The starting design is an 82-residue helical minibinder modelled against a bacterial ubiquinone biosynthesis O-methyltransferase. All structures here are computed, and the effect of each change is inferred from a prediction rather than measured.

Target sequence: MATPSQFDNDTFELARDHLNAFITKTAERLAEGGGKMLEVGPQDRSMVRDRFANFAIDTFDIVDKYRPTFVGDITKHNDFIADNAYDCVACLEVLEHTLNPFEAVKELRRILKDGGHLLVSAPLNWRIHGPIPDCWRFTEHGWTALLRDFDIVEIDILETPGRELFPIKYNVLARCNKQKNLRDDELAFRYI

Starting design: SERERQTDLLYDYVGNMASFYDPELYDKVEEMSFDELKELVEEYLDPEEAAIVIKFINQLENGEYDEETLEKVKEVVDRFRL

A model of the two together, with the target as the first chain:
Amino acid sequence: MATPSQFDNDTFELARDHLNAFITKTAERLAEGGGKMLEVGPQDRSMVRDRFANFAIDTFDIVDKYRPTFVGDITKHNDFIADNAYDCVACLEVLEHTLNPFEAVKELRRILKDGGHLLVSAPLNWRIHGPIPDCWRFTEHGWTALLRDFDIVEIDILETPGRELFPIKYNVLARCNKQKNLRDDELAFRYI
Amino acid sequence: SERERQTDLLYDYVGNMASFYDPELYDKVEEMSFDELKELVEEYLDPEEAAIVIKFINQLENGEYDEETLEKVKEVVDRFRL
Repeated sequence: MATPSQFDNDTFELARDHLNAFITKTAERLAEGGGKMLEVGPQDRSMVRDRFANFAIDTFDIVDKYRPTFVGDITKHNDFIADNAYDCVACLEVLEHTLNPFEAVKELRRILKDGGHLLVSAPLNWRIHGPIPDCWRFTEHGWTALLRDFDIVEIDILETPGRELFPIKYNVLARCNKQKNLRDDELAFRYI
Repeated sequence: SERERQTDLLYDYVGNMASFYDPELYDKVEEMSFDELKELVEEYLDPEEAAIVIKFINQLENGEYDEETLEKVKEVVDRFRL
């Protein structure tokens, strides 16, 4: 049985506060707009819906127990959601628990309108955690690769105190761009 | 039913809390009795937090569905999940 370290305990609170701040800031940025929003994997949390009051929010979860609007798998094509259905999608702390995050991002892009916004987050310097499976840790370069066909608006980094090049997690705001189709040799990675 | 709703939430909350310590517990708690959940909660939470969750379990056992206690349990569990 693994016991959390003091670092694990301390970083969890920092990550939660950082994510809450990102959600609040993004909701304020998008406050003049509106329309339809999908929240992927919220369980019983209300953080996004409490702040994105200008949107009509549907929920999506892989299990029915939280009574989501839709039960489905974000790594698959979900026929019950049309192309270009949403002005905004939040997919927070989900991708690390998927078996194929590239397929998940493909579905997220499909259901977003051109110019629509995507909020995503996932850890890097973080203990293995539930729900099982916990498959992925993403660097900033991982986000560039995953979101190649989006315009990245902001990457919000939570640094590990005293440790460069090893952030705790990333929160990312991106804008869907249906005209973008980058080849591998067109990707630009930030050098450190 | 309200009992079923709050029971589902109890298992989810204890699963989230326990998975902070051991990821495999997230699913295993679904197989536990209320008595086993109380033991698990006492093992991992400090005494004040554990008492809040145990009060909630006891209320469910007695057919009492107090939203105030449910909200307090949610506050305890929220520090274990993003």

Along the binder's first helix, L9 and Y13 meet target D44, D12 hydrogen-bonds to target Y66, and F20 lies against target P4 and F12. From the second helix, P23 and Y26 rest on the target loop spanning I128 to I132, while E30 forms a salt bridge with target K65. In the binder's tail, R81 pairs with target D44, close to the like charge of target R45, and L82 sits among target F12, A15, R16 and E93.

Trial 1 makes N16Y/L82I, and predicted affinity is higher. In the first helix, N16 only grazed the target, whereas the longer tyrosine hydrogen-bonds to target Q43 and lies against target P131. In the tail, I82 keeps the backbone hydrogen bond to target R45 and trades contact with target F12 for W126 and K169. Binder S19 and F20 also gain contacts. Either change could account for the improvement, and both pass into the reference, the best design so far.

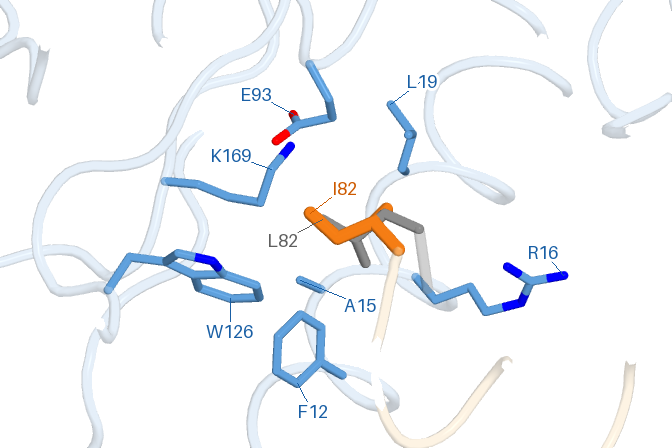
L82I near target A15, R16, E93 and W126, with the old side chain gray, the new one orange and target residues blue. Throughout, dashed lines are the polar contacts of just the one model drawn; the discussion ignores those that don't recur across predictions.

Trial 2, D8N/Y16S/F80T/R81T, is far less likely to bind, by the model. No reliable placement emerges, so new contacts cannot be read. The changes remove the ring that reached target Q43 and P131 and the charge that paired with target D44, both plausible causes.

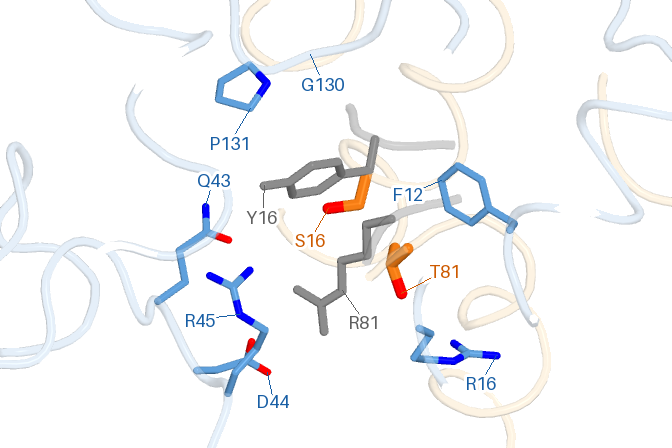
R81T and Y16S with target Q43, D44, R45 and P131.

With R81T alone, in trial 3, the modelled interaction gets weaker. Threonine makes a backbone hydrogen bond to target R16 but loses the salt bridge to target D44 and the packing against target R45. The long, positive arginine appears worth having despite the like charge nearby. The loss is smaller than in trial 2, suggesting that the other changes there added harm.

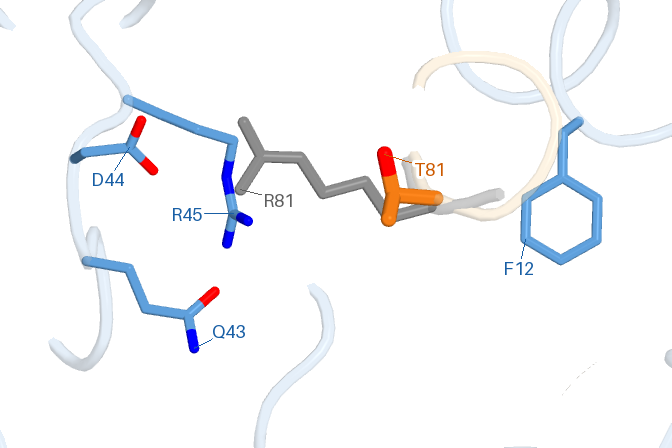
R81T beside target D44 and R45.

Trial 4, D8P/R81Q, comes out behind in the prediction. Neutral glutamine cannot replace the salt bridge to target D44, and neighbouring binder I82 loses its backbone hydrogen bond to target R45. P8 retains little of the aspartate's contact with target K65, and proline may also strain the first helix.

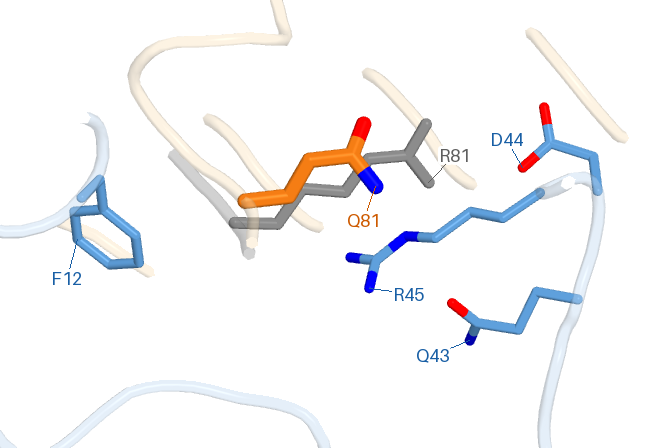
R81Q with target Q43, D44 and R45.

Trial 5 introduces R5Y/Y44V, and the modelled interaction gets stronger. Early in the first helix, R5 had no stable partner, but Y5 lies against target R67. An aromatic face plausibly suits that arginine better than another positive charge does. In the third helix, V44 touches target M1 as the tyrosine did. The contacts point toward position 5 without isolating it, and both changes are kept.

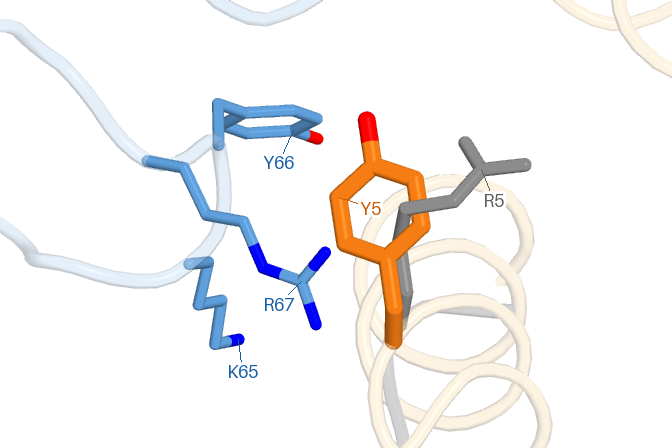
R5Y beside target K65, Y66 and R67.

In trial 6, Y16D/I82L, predicted affinity is lower. The short aspartate gives up the hydrogen bond to target Q43 and the contact with target P131. L82 keeps most of the isoleucine's neighbours, including target W126, so the missing tyrosine is the likelier cause.

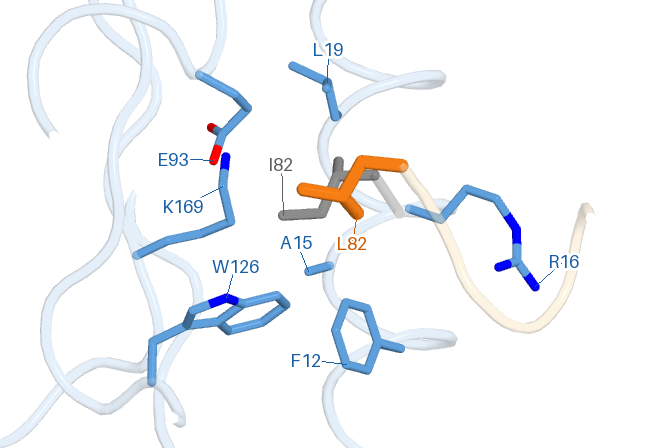
I82L among target F12, A15, R16, E93 and W126.

Trial 7 makes F80Y, and predicted affinity is essentially unchanged. Either ring at this fifth-helix position only brushes target F12, and the added hydroxyl finds no partner on the target. The reference keeps F80.

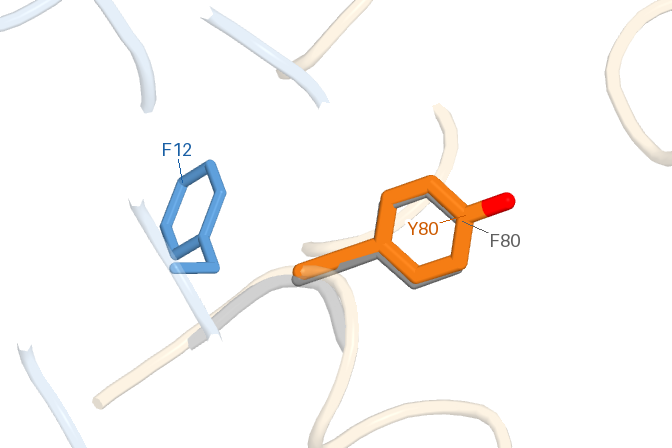
F80Y next to target F12.

Trial 8, D8E/Y16Q/V44Y/D78E, is less likely to bind, by the model. Although glutamine can form hydrogen bonds, Q16 scarcely reaches target Q43 and leaves target P131, which suggests that the ring's shape matters here. Binder E8 largely loses target K65. The other two changes preserve their contacts, Y44 with target M1 and E78 through a backbone hydrogen bond with target R16.

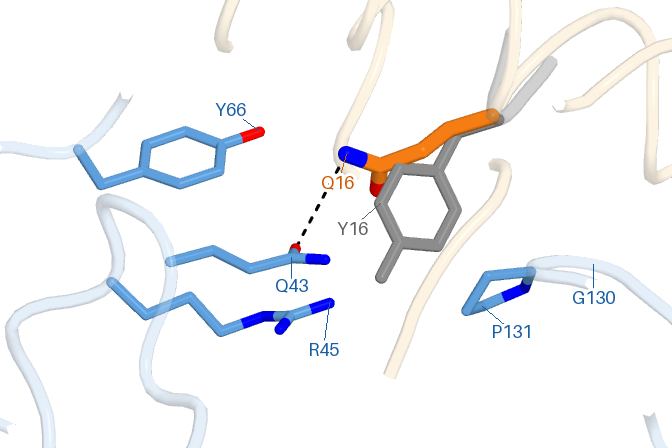
Y16Q with target Q43, Y66 and P131.

Under V44Y/R81S, in trial 9, the modelled interaction gets weaker. Serine behaves as threonine did, making a backbone hydrogen bond to target R16 while forfeiting the salt bridge to target D44. Binder position 44 still touches target M1, so the loss of arginine is the simpler explanation.

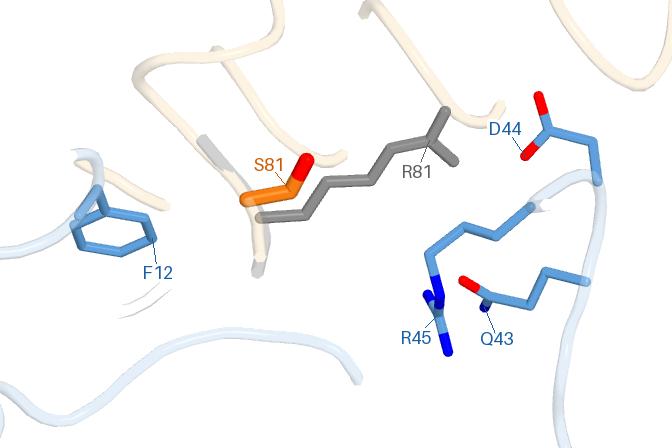
R81S near target D44 and R45.

Trial 10 combines Y5G/D12T/Y26R/E43Y and comes out behind in the prediction. Glycine removes the ring that lay on target R67 and may loosen the first helix. T12 replaces a salt bridge to target K65 with a hydrogen bond and keeps its bond to target Y66. In the second helix, R26 reaches target Q43, G130 and P131, while binder Y16 loses its contact with that proline. Y43, like the glutamate before it, touches target M1. With gains and losses mixed, no single change can be blamed.

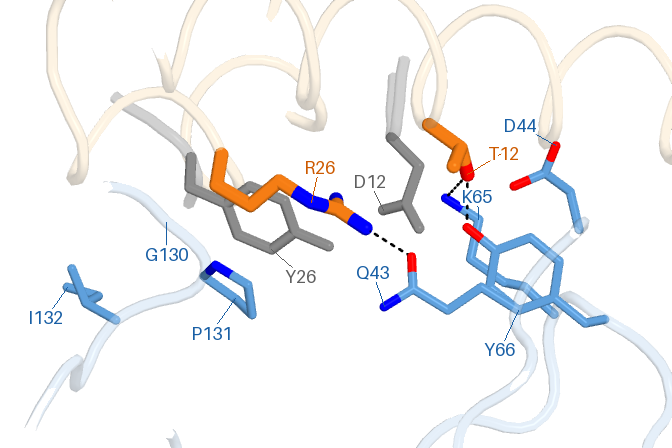
Y26R and D12T with target Q43, K65, Y66 and P131.

Trial 11 makes R81V/I82V, and predicted affinity is much lower. V81 has no charge to offer target D44 and hardly meets the surface. The smaller V82 keeps target A15 and E93 but exchanges target F12, R16 and W126 for L19 and K169. Binder Y16 also loses its hydrogen bond to target Q43, so shortening both tail residues may disturb how the first helix sits.

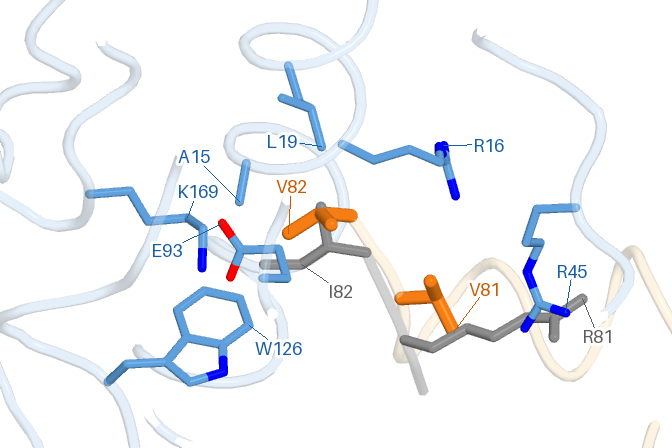
I82V and R81V among target A15, L19, R45, E93 and K169.

Trial 12, D12S/V44Y/D46Q/L70K, comes out ahead in the prediction. S12 gives up the salt bridge to target K65 but still hydrogen-bonds to target Y66, which binder Y5 now touches too. In the starting design, binder D12 lay close to target D44, so a neutral residue may relieve repulsion. Y44 stays on target M1, and neither Q46 in a loop nor K70 in the fifth helix has a lasting target contact. The contacts do not settle the cause, and all four changes enter the reference.

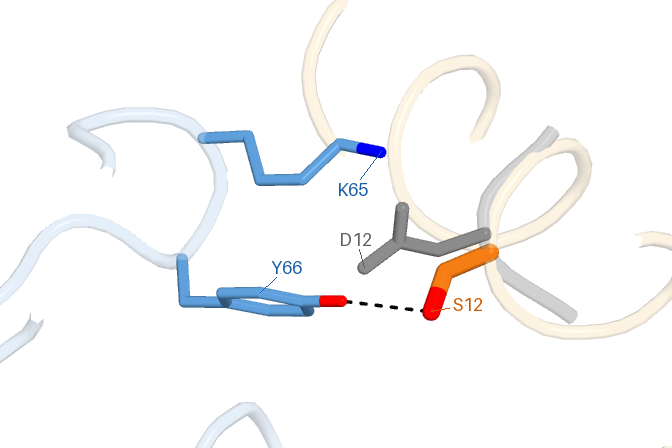
D12S beside target K65 and Y66.

With Y5H/P23F, trial 13 is less likely to bind, by the model. H5 stays against target R67 and hydrogen-bonds to the backbone of target K65, but no longer covers target Y66. In the second helix, P23 fitted against target I128 and H129, whereas the bulkier phenylalanine meets target I132 instead. Binder D8, L9 and S12 also lose packing, which the new polar contacts apparently do not repay.

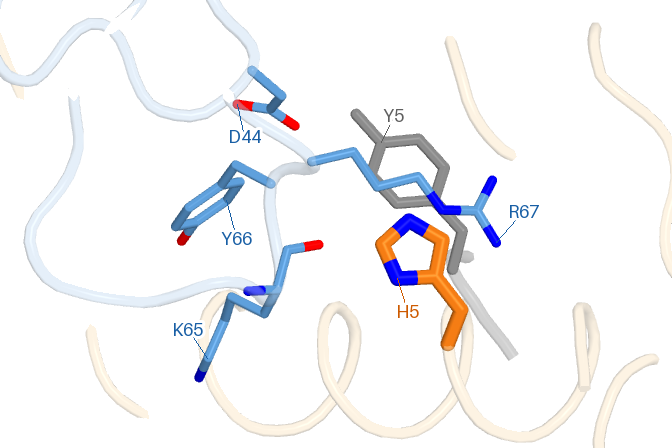
Y5H with target K65, Y66 and R67.

Trial 14 makes D8S/D27E/E30D/F80Y, and the modelled interaction gets much weaker. In the reference, binder D8 lies against target K65 and forms a salt bridge with target R67, and serine sustains neither. D30 keeps the salt bridge to target K65, while binder positions 27 and 80 stay peripheral. Since F80Y alone made little difference earlier, D8S is the leading suspect, though it is not tested separately.

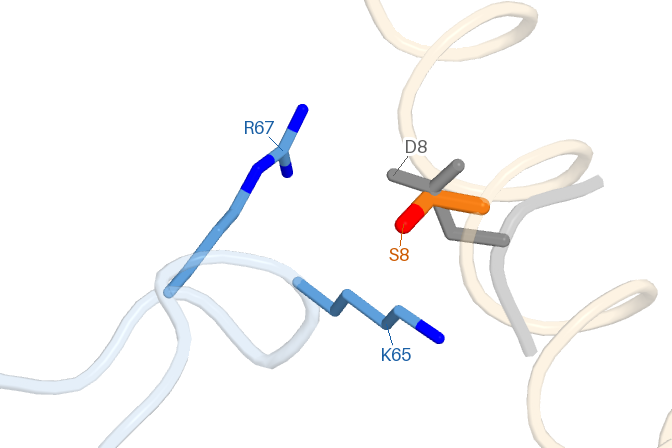
D8S near target K65 and R67.

Trial 15, D8E/Y26K/D27E/Y44V, comes out far behind in the prediction. K26 has no stable contact where the tyrosine covered target G130 and P131. E8 keeps the negative charge yet loses the salt bridge to target R67, suggesting that length matters as well. Binder E27 is off the target and V44 remains on target M1. Elsewhere, binder S12 loses its hydrogen bond to target Y66.

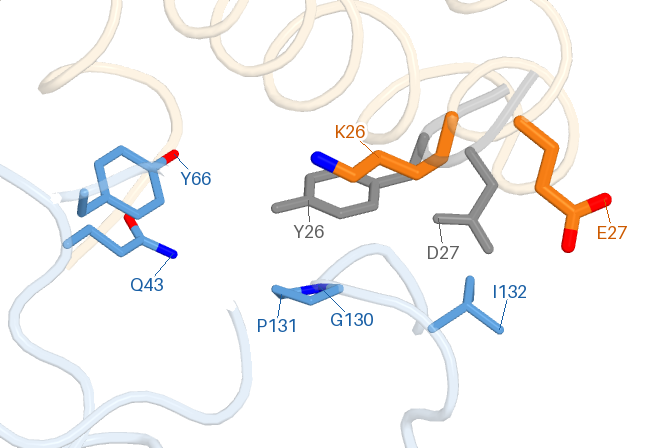
Y26K and D27E with target G130, P131 and I132.

For Y26L/K74L/D78A/R81Q, in trial 16, predicted affinity is far lower. The model finds no dependable arrangement of the complex, so only the old contacts offer clues. Binder Y26 covered target G130 and P131, D78 lay against target R16, and R81 paired with target D44, while K74 was marginal. Altering several supports together probably explains the large drop.

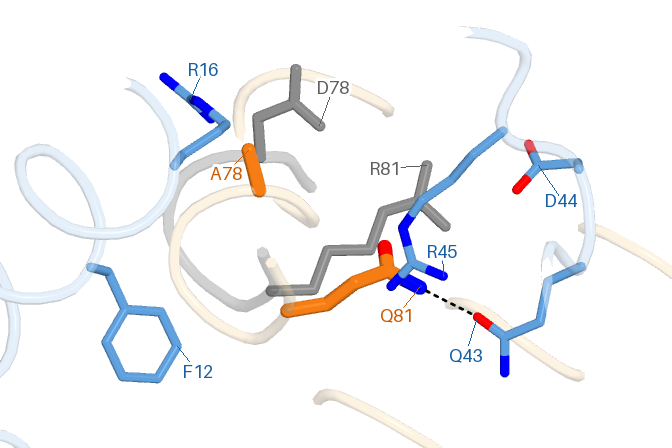
R81Q and D78A with target R16, D44 and R45.

Trial 17 makes S12T, and the design is more likely to bind, by the model. Threonine keeps the hydrogen bond and packing with target Y66 and adds a hydrogen bond to target K65. Binder Y26 and R81 also gain hydrogen bonds to target Q43. The improvement belongs to this one change, perhaps because the extra methyl group helps orient the hydroxyl, and it is kept. Threonine was also present in trial 10, a reminder that a losing combination can contain a residue that helps in another setting.

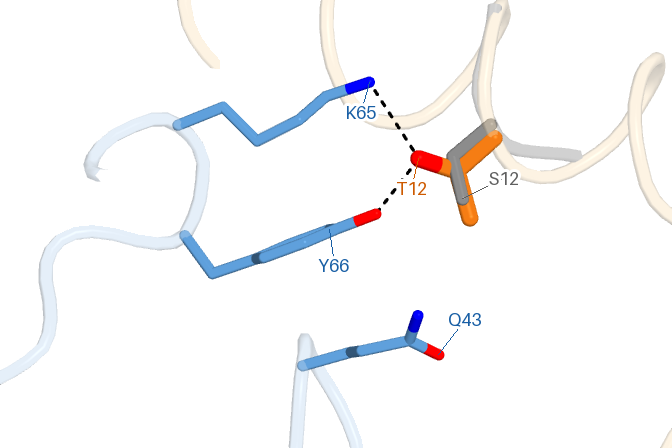
S12T beside target Q43, K65 and Y66.

The design from trial 17 is the best overall. It differs from the start by R5Y/D12T/N16Y/D46Q/L70K/L82I, its predicted affinity is far higher, and its interface is modelled with confidence.

Final design: SEREYQTDLLYTYVGYMASFYDPELYDKVEEMSFDELKELVEEYLQPEEAAIVIKFINQLENGEYDEETKEKVKEVVDRFRI

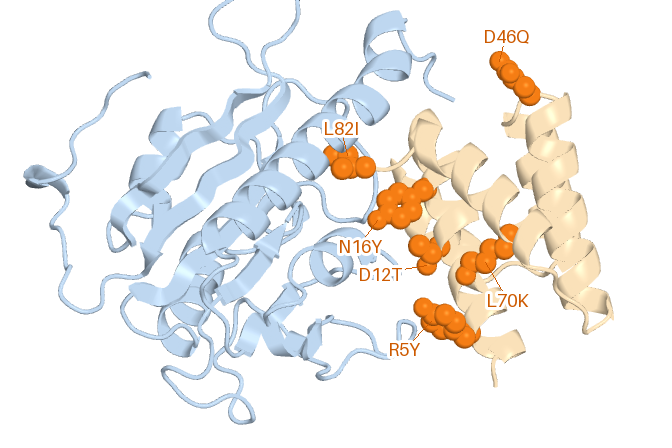
The whole final complex, with the target pale blue, the binder pale orange and the side chains that differ from the start as orange spheres.

The predictions favor a binder that holds this target with its first two helices and its tail. On the first helix, they favor a tyrosine at position 5 against target Y66 and R67, a short acid at 8 beside target K65, and a small hydroxyl residue at 12, preferably threonine, bonding to target K65 and Y66. A tyrosine at 16 spans target Q43 and P131. Binder L9, Y13, F20 and Y21 add further contacts, though none was varied. On the second helix, the compact P23 and aromatic Y26 suit the target loop from I128 to P131, and an acid at 30 pairs with target K65. In the tail, the predictions favor arginine at 81 for target D44 and a hydrophobic residue the size of isoleucine at 82, among target A15, R16, E93 and W126.

The change most clearly disfavored is replacing binder R81, which lowers predicted affinity alone and in every combination tried. Designs that replace binder D8, Y16, P23 or Y26, or shrink Y5 or I82, also fall behind in the prediction, although that evidence comes only from combined changes.